The target is a flavodoxin-like fold domain-containing protein from Pseudomonadota, and the sequence used here may be just one domain of it. The site spans parts of several helices, a patch of strand and the adjoining loops, mixing hydrophobic and charged surface.

Target sequence: MTKTLVIVAHPDLENSRINAAWIDALSGLPGVTVHDLYEKYPSRVFDVEFEQGLVDEHDRIVLQFPFQWYSCPPLLKQWLDEVFTSGWAYGPNGHALEGRTLAIAVSTWSREADYQRDSRYGRSIEDLTSPFEVTALRVGMRYQPGFFLHSSGDYSDSELSENARQYQQFILEPY

The starting binder, an antibody Fv: VH: QVQLQESGPGLVKPSETLSLTCTVSGFSISDDHWHWVRQAPGKGLEWLGVIYFDGTTLYNTPFTSRLTISVDTSKNQFSLKLSSVTAADTAVYYCARFAVRGPDHWGQGTLVTVSS VL: EIVLTQSPDFQSVTPKEKVTITCRASQSVSIDLHWYQQKPDQSPKLLIKHASTLLSGIPSRFSGSGSGTDFTLTINSLEAEDAATYYCQQTWDAPITFGQGTKLEIK

Computed backbone of the complex, before any changes:
Amino acid sequence: MTKTLVIVAHPDLENSRINAAWIDALSGLPGVTVHDLYEKYPSRVFDVEFEQGLVDEHDRIVLQFPFQWYSCPPLLKQWLDEVFTSGWAYGPNGHALEGRTLAIAVSTWSREADYQRDSRYGRSIEDLTSPFEVTALRVGMRYQPGFFLHSSGDYSDSELSENARQYQQFILEPY
Amino acid sequence: QVQLQESGPGLVKPSETLSLTCTVSGFSISDDHWHWVRQAPGKGLEWLGVIYFDGTTLYNTPFTSRLTISVDTSKNQFSLKLSSVTAADTAVYYCARFAVRGPDHWGQGTLVTVSS
Amino acid sequence: EIVLTQSPDFQSVTPKEKVTITCRASQSVSIDLHWYQQKPDQSPKLLIKHASTLLSGIPSRFSGSGSGTDFTLTINSLEAEDAATYYCQQTWDAPITFGQGTKLEIK
């Protein structure tokens, strides 16, 4: 069974409609581990050895977060900076992540149409999330196409439920 | 508010098929995964299996030849059929939705007795 | 299959005492170990998820710890309403399994 680690980074998950629905969609799934960084680390001080051990136990790592200023929330960036160390993730003897899969699951307030080279932001969502792709390449991970939900304020309950079902499929399908 | 309720016969004869239905309210059954758990009198909890959102199933090893879990989306129900029952299958049967956030949702349980 | 072994099977306890229940997995379950309380004639109730995360609405006298193979549920100052059977559950691998249960009774 593929072991999937979903790293959730939302600074206010209790009031998040999309990110909360995505987590709820993973209810009771064997082989899927949900790890909520803001819940686990209110002091924002990581136990690096524990985090590296948790990653070592999984075949696929999914970073789930809301888009904030065209990037991720600060605790997720801190997690990458502190957990992906030389001699573990990269550099001499840094082979821990090789062959594992990295993917992102990102919600955005802005519309999909706003993320085009000839539109509002002048950049695609793939352009703006390319640092995660490069991170995967640098550490020897495979980079799976991301899961995106745009216009996060505009969904009915039924549309969100359908999107959450698609998220379940994204998490459960091997890459 | 999600609620689950088991229904079905409380008495089943040996060698026949135990059949139960779980009615789900407050949530669309096609949006999640649904479990059956049982508890023999005075004993612990035993997971029977799950039906995933895509209709695939996974059964606990002792039950793979006897257990069928299915969904009826038009009625927002899922069901359990356990064939060739014996007295060892006497238990309280629960339907359940396991949660990652917040509380789990369990039915109230229904006792099924296997007796001549 | 991952076997979860709880200790003790049964304990008679005095109110206000600290109670410790252990759960040992036959192989690592990472943090995918959860604790349930079940009172007579009731459905199981989730107390703690992912080894140590206390659910909203559960009294703070309950806590959980551990990872890998060894886990502990602690009731810091037992109250009469805590008399129940407690189960650990793992969701790391299929089949999902439960511990055999620990019954707590009031002296």
């Amino acid at each position: 069974m593929t072991k999937t680690l979903v790293i959730v980074a939302h600074p206010d998950l209790e009031n998040s409609r999309i990110n909360a629905a995505w987590i709820d969609a993973l209810s009771g799934l064997p082989g899927v581990t949900v790890h909520d960084l803001y819940e686990k680390y209110p002091s924002r001080v990581f136990d690096v050895e524990f985090e590296q051990g948790l990653v070592d136990e999984h075949d696929r790592i999914v970073l789930q977060f809301p888009f904030q200023w065209y990037s991720c929330p600060p605790l997720l960036k801190q997690w990458l900076d502190e957990v992906f160390t030389s001699g573990w993730a990269y550099g001499p003897n840094g082979h821990a992540l090789e062959g594992r899969t990295l993917a992102i699951a990102v919600s955005t307030w802005s519309r999909e149409a706003d993320y085009q080279r000839d539109s509002r932001y002048g950049r695609s969502i793939e352009d703006l999330t390319s640092p995660f792709e490069v991170t995967a390449l640098r550490v020897g991970m495979r980079y799976q196409p991301g899961f995106f939900l745009h216009s996060s304020g505009d969904y009915s309950d039924s549309e969100l439920s359908e999107n959450a079902r698609q998220y379940q499929q994204f998490i459960l399908e091997p890459y | 508010q999600v609620q689950l309720q088991e229904s079905g016969p409380g008495l089943v004869k040996p060698s026949e098929t135990l059949s139960l239905t779980c009615t789900v309210s407050g949530f669309s059954i096609s949006d999640d995964h649904w479990h059956w758990v049982r508890q023999a009198p005075g004993k612990g909890l035993e997971w029977l299996g799950v039906i995933y959102f895509d209709g695939t199933t996974l059964y606990n090893t002792p039950f793979t030849s006897r257990l069928t879990i299915s969904v009826d989306t038009s009625k927002n129900q899922f069901s359990l059929k356990l064939s060739s029952v014996t007295a060892a299958d006497t238990a309280v049967y629960y339907c359940a939705r396991f949660a990652v956030r917040g509380p789990d949702h369990w039915g109230q349980g229904t006792l099924v007795t296997v007796s001549s | 299959e991952i076997v979860l072994t709880q200790s003790p099977d049964f304990q008679s306890v005095t109110p206000k005492e600290k109670v410790t229940i252990t759960c040992r997995a036959s192989q690592s379950v990472s943090i995918d170990l959860h604790w349930y309380q079940q009172k007579p004639d009731q459905s199981p109730k989730l107390l703690i998820k992912h080894a140590s995360t206390l659910l909203s609405g559960i009294p703070s006298r309950f806590s959980g710890s551990g990872s890998g193979t060894d886990f502990t549920l602690t009731i810091n100052s037992l109250e009469a309403e805590d008399a129940a059977t407690y189960y650990c559950q793992q969701t790391w691998d299929a089949p999902i399994t439960f511990g055999q249960g620990t019954k707590l009774e009031i002296k």

Numbering runs sequentially along each chain rather than by an antibody scheme. Binder residues are marked heavy or light; all others belong to the target. Each round mutates the parent sequence, meaning the best design so far. Every structure and outcome here comes from computational prediction, not measurement.

In the first round, light D93Q/A94L is predicted to be highly unfavorable to binding. In the parent sequence, light D93 forms a salt bridge with target K3, and light A94 rests against P30. The variant cannot be placed reliably on the target. Glutamine lacks the negative charge and leucine may crowd the proline, but their effects cannot be separated. Neither is kept.

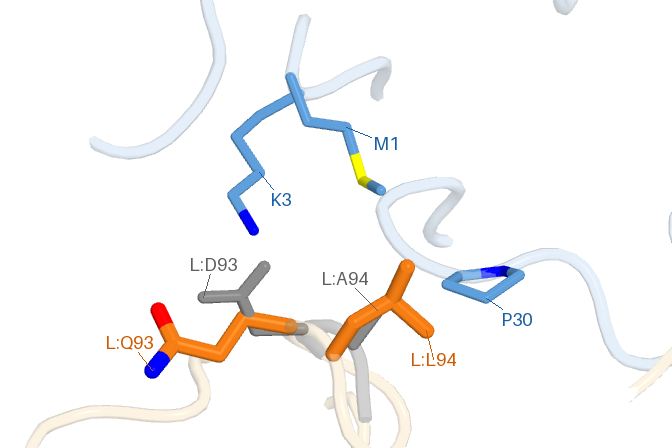
Light D93Q/A94L, with old side chains in gray, new ones in orange, and target M1, K3 and P30 in blue. Throughout, dashed lines are the polar contacts of just the one model drawn; a bond that most other predictions lack is treated as absent in the text.

The binder bearing heavy F98S is expected to stick far less well than the parent sequence. In CDR-H3, heavy F98 lies against target G28 and makes a backbone hydrogen bond to S27. Serine leaves the binding geometry uncertain. Glycine exposes the target's backbone, which a broad ring probably covers better than a small polar group. Phenylalanine stays.

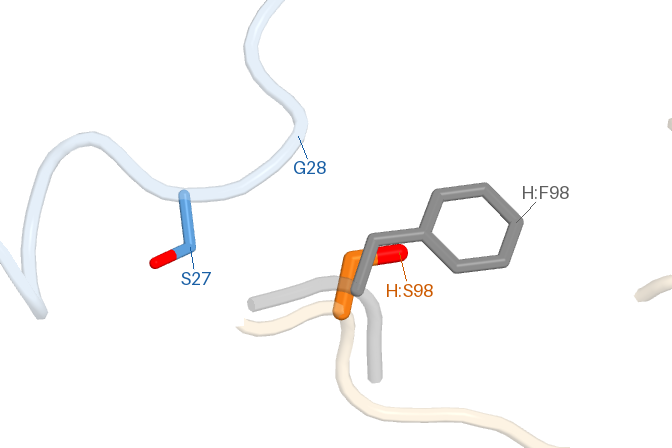
Heavy F98S with target S27 and G28.

Should the binder carry light S30F, its predicted affinity falls sharply. This CDR-L1 serine hydrogen-bonds to target E57. Phenylalanine has no hydroxyl to offer the carboxylate and needs much more room. Either could explain the loss, though no dependable model of this complex emerges. The mutation is dropped.

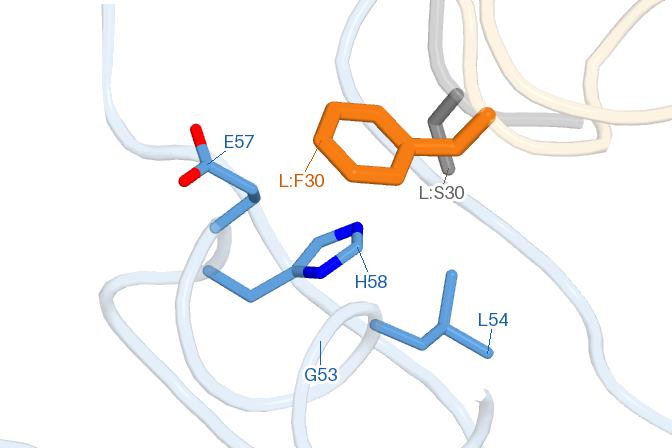
Light S30F beside target L54, E57 and H58.

With heavy Y52W/light D32I installed, the design is modelled as a far inferior binder. In the parent sequence, heavy Y52 in CDR-H2 contacts target L29, while light D32 in CDR-L1 sits against T33 and hydrogen-bonds to it. The variant finds no convincing placement. Added bulk at one position or a lost polar partner at the other could be responsible, and both mutations are discarded.

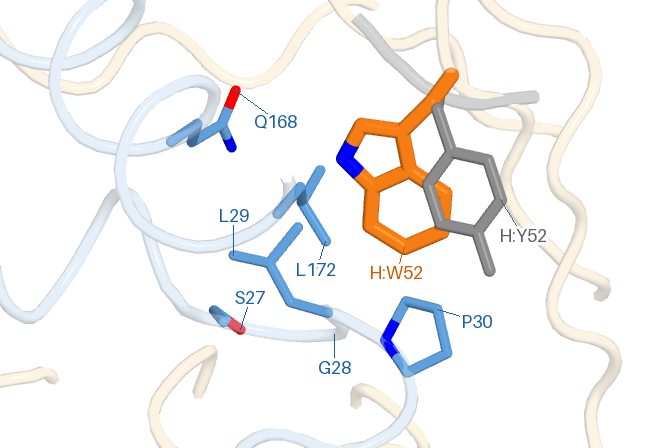
Heavy Y52W among target L29, P30, Q168 and L172.

The light I31Y variant is predicted to engage the target much less strongly than the parent sequence does. Light I31, in CDR-L1, nestles against target T33, F50 and L54. This largely hydrophobic patch may suit a compact branched side chain better than a long, polar-tipped ring, but the variant's position is too uncertain to confirm that. Isoleucine remains.

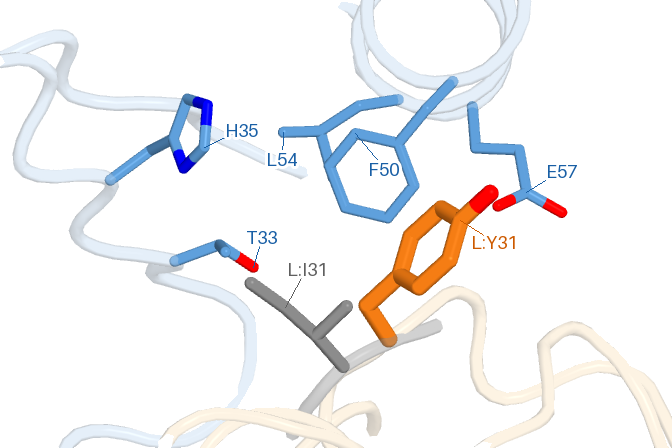
Light I31Y with target T33, F50 and L54.

Heavy Y52L, placed in the parent sequence, seems from the prediction to be highly favorable to binding. Tyrosine rests on target L29, whereas leucine only grazes L29 and L172. Meanwhile, heavy F98 gains a backbone-to-backbone hydrogen bond with target G28. Removing the ring may let neighboring loops settle closer, so a residue can help while making less contact itself. This variant becomes the parent sequence.

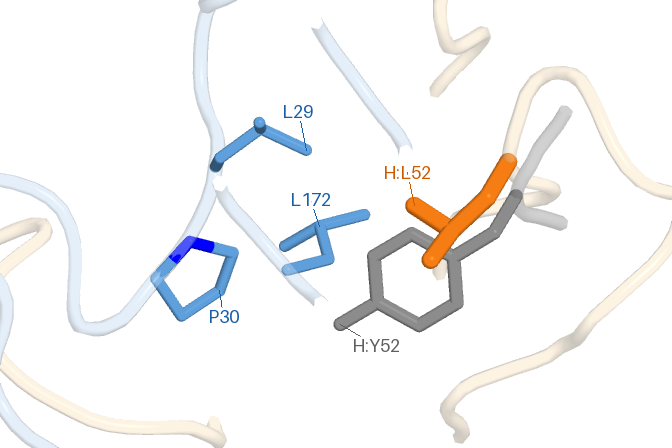
Heavy Y52L near target L29, P30 and L172.

The binder bearing light T53I is computed to stick better than the parent sequence. Threonine at this CDR-L2 position touches target E39; isoleucine reaches K40 as well. Glutamate and lysine carry their charges on hydrocarbon stems, which the larger nonpolar side chain plausibly covers more fully. The mutation is carried forward.

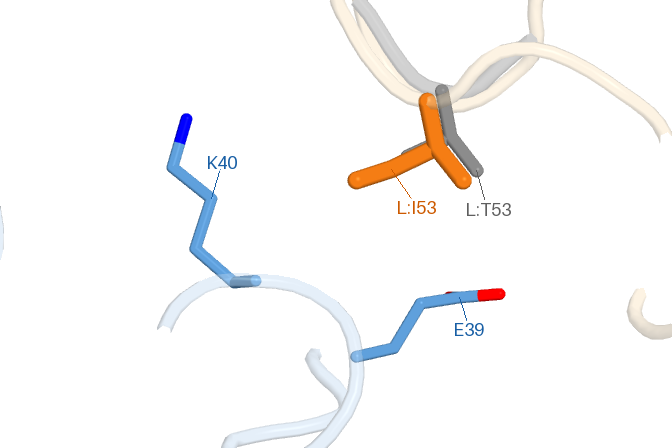
Light T53I with target E39 and K40.

Should the binder carry heavy S30G, its affinity is expected to hold steady. Serine and glycine alike only brush target R165 from this CDR-H1 position, suggesting that the hydroxyl contributes little. The parent sequence keeps serine.

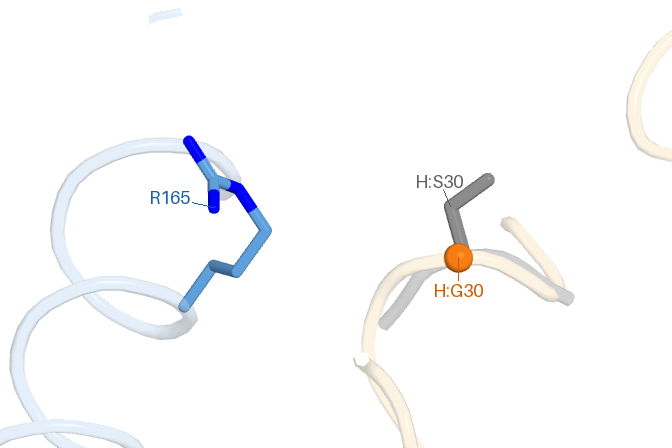
Heavy S30G beside target R165.

With heavy A99G installed, the design is predicted to be a roughly equivalent binder. Although it belongs to CDR-H3, this residue makes only glancing contact with target S27, with or without its methyl group. Alanine is retained.

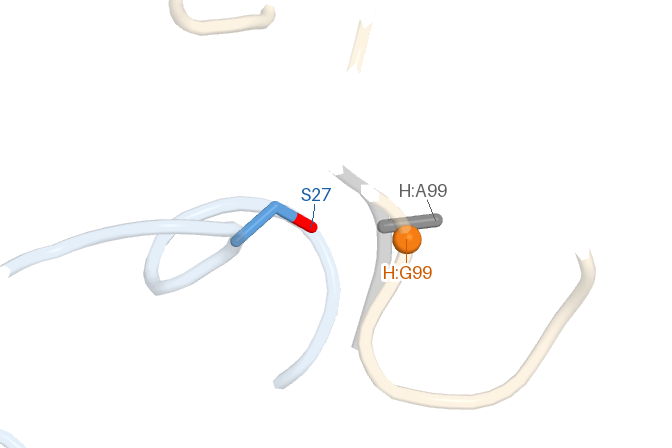
Heavy A99G beside target S27.

The heavy H33N/F53L variant is modelled as engaging the target more strongly than the parent sequence does. In CDR-H1, heavy H33 contacts target L29 and hydrogen-bonds to the backbone of A25. Asparagine preserves both interactions and adds hydrogen bonds to Q168 and the backbone of S27. In CDR-H2, heavy F53 lies along target R165, Q168, Q169 and L172. Leucine instead meets A25, A164, R165 and Q168, with a backbone hydrogen bond to Q168.

Nearby, heavy H35 now touches target G28 and heavy L52 reaches Q168, although heavy D32 approaches the similarly charged D24. The smaller side chains may allow a snugger fit, but neither can be credited alone. Both join the parent sequence.

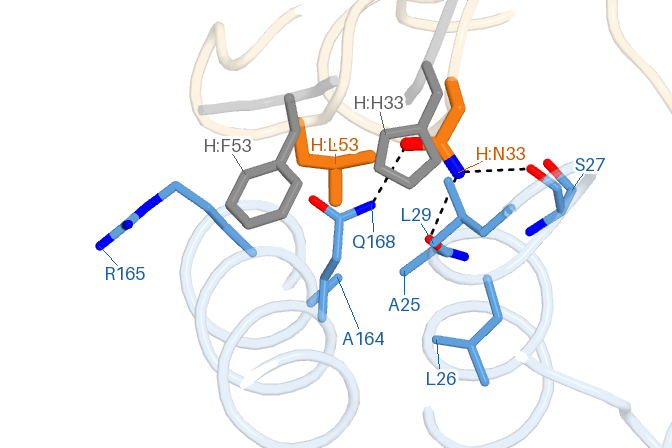
Heavy H33N/F53L with target A25, S27, L29, A164, R165 and Q168.

In the next round, heavy R101M is predicted to be unfavorable to binding. This CDR-H3 arginine leans on target L13 and A20 and forms a salt bridge with D24. Methionine touches L13, E14, A20 and I23 but cannot pair with the charge. The wider contact apparently fails to repay that loss, and arginine stays.

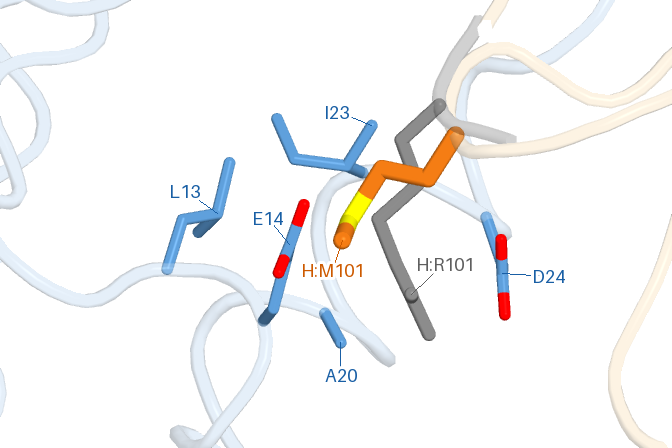
Heavy R101M among target L13, E14, A20, I23 and D24.

The binder bearing heavy D32Y is expected to stick about as well as the parent sequence. The CDR-H1 aspartate hydrogen-bonds to target S27 but sits near negative D24. Tyrosine instead lies against D24 and hydrogen-bonds to it, while heavy R97 loses its salt bridge to that same residue. Gains and losses may cancel, and the mutation is not kept.

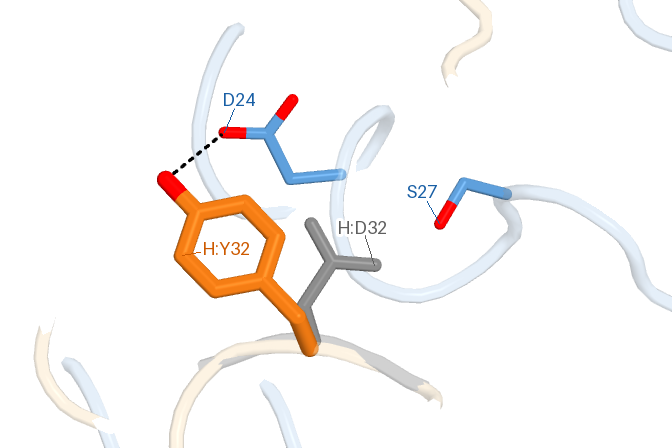
Heavy D32Y with target D24 and S27.

Should the binder carry heavy N33R, its computed affinity drops steeply. Arginine hydrogen-bonds to the backbone of target D24, A25 and S27 and still touches L29, but lacks asparagine's bond to Q168. Heavy S30 and heavy V100 gain backbone hydrogen bonds, while heavy L52 loses target Q168 and heavy L53 loses A164. The long side chain may disturb the fit against that helix, though the contacts alone do not explain so large a drop. Asparagine remains.

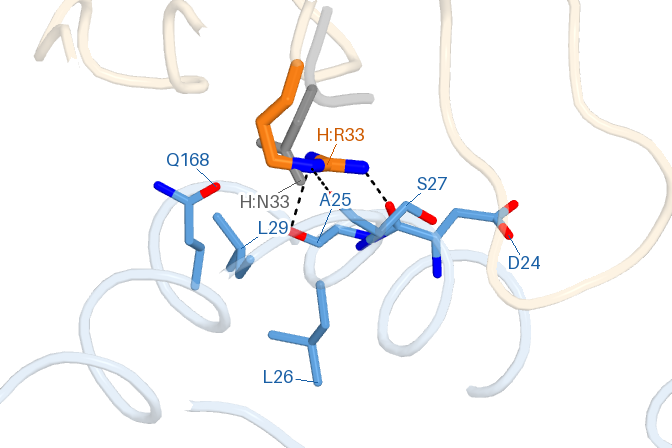
Heavy N33R with target D24, A25, S27, L29 and Q168.

With heavy D32N installed, the prediction is for an essentially equivalent binder. The neutral amide removes the like-charge pairing with target D24, which it scarcely contacts, but the hydrogen bond to S27 also disappears. This looks like another even trade, so aspartate stays.

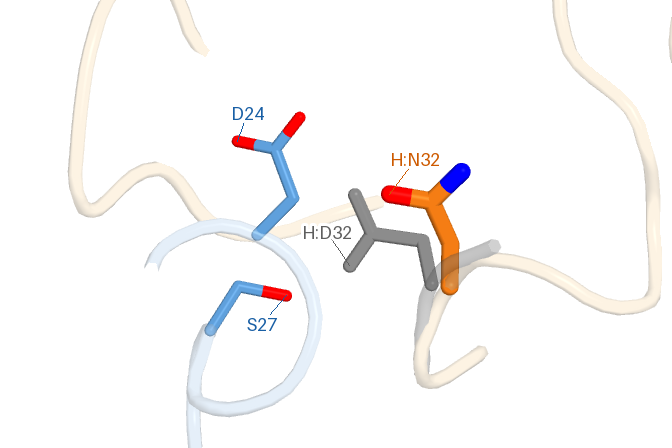
Heavy D32N with target D24 and S27.

The heavy L52V variant is predicted to engage the target about as strongly as the parent sequence does. Leucine contacts target L29 and Q168, while the shorter valine keeps only Q168. Avoiding a bulky ring here seems to matter more than reaching L29. Leucine is retained.

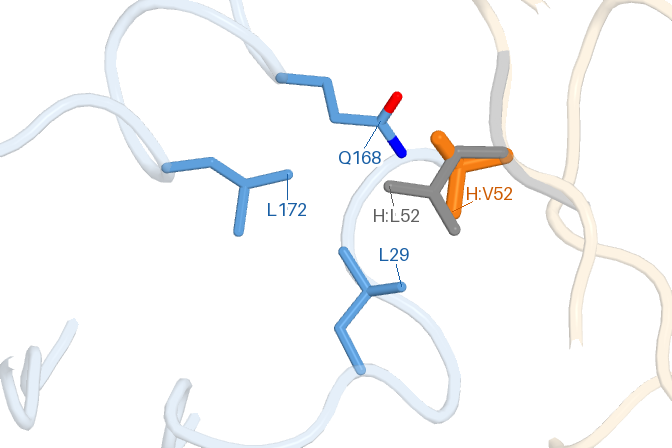
Heavy L52V near target L29, Q168 and L172.

Heavy L53Y/light K49N, placed in the parent sequence, is modelled as unfavorable to binding. Tyrosine keeps leucine's contacts with target A25, A164, R165 and Q168. Light K49, a framework residue, forms a salt bridge with target E39, whereas asparagine makes no lasting contact. Elsewhere, heavy N33 slips off target L29 and heavy D54 off R165, although heavy S30 gains a backbone hydrogen bond to R165 and heavy D32 moves clear of D24. The lost salt bridge is a plausible cause, but the ring may contribute too. Neither mutation is kept.

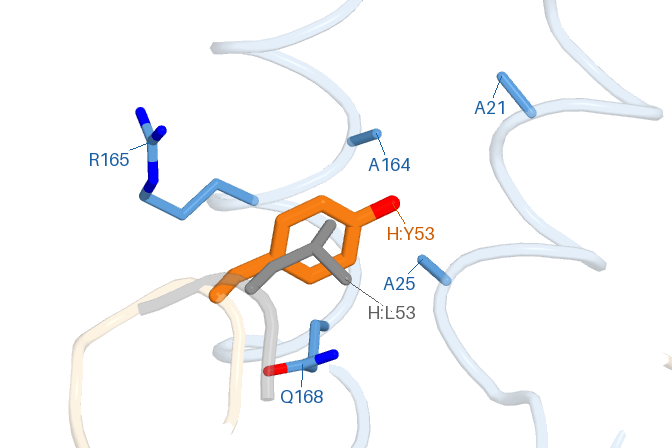
Heavy L53Y with target A25, A164, R165 and Q168.

The best design in the series carries heavy H33N/Y52L/F53L and light T53I, and is predicted to bind far better than the starting design.

Its sequence: VH: QVQLQESGPGLVKPSETLSLTCTVSGFSISDDNWHWVRQAPGKGLEWLGVILLDGTTLYNTPFTSRLTISVDTSKNQFSLKLSSVTAADTAVYYCARFAVRGPDHWGQGTLVTVSS VL: EIVLTQSPDFQSVTPKEKVTITCRASQSVSIDLHWYQQKPDQSPKLLIKHASILLSGIPSRFSGSGSGTDFTLTINSLEAEDAATYYCQQTWDAPITFGQGTKLEIK

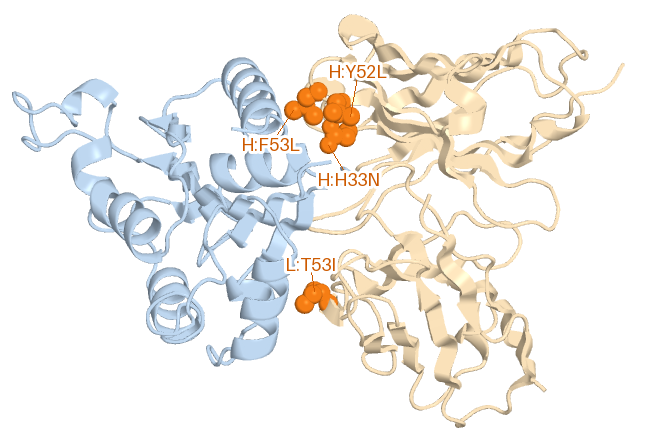
The whole final complex, with the target in pale blue, the binder in pale orange, and side chains that differ from the start as orange spheres.

Against this target, the predictions favor a heavy chain with an aromatic ring at heavy 98 over target G28, arginine at heavy 101 facing D24, and a modest aliphatic residue, leucine or valine, at heavy 52. They also favor, as a pair, a short amide at heavy 33 and leucine at heavy 53, both meeting target A25 and Q168. On the light chain, they favor a small hydrogen-bond donor at light 30 for target E57, and branched hydrophobic residues at light 31, against F50 and L54, and at light 53, against E39 and K40.

Light D32, light K49, light D93 and light A94 look worth preserving, though each is changed only alongside another mutation. Heavy 30, 32 and 99 tolerate the replacements tried. The predictions argue against aromatic bulk at light 30, light 31 or heavy 52, against arginine at heavy 33, and against giving up the salt bridge at heavy 101 for extra nonpolar contact.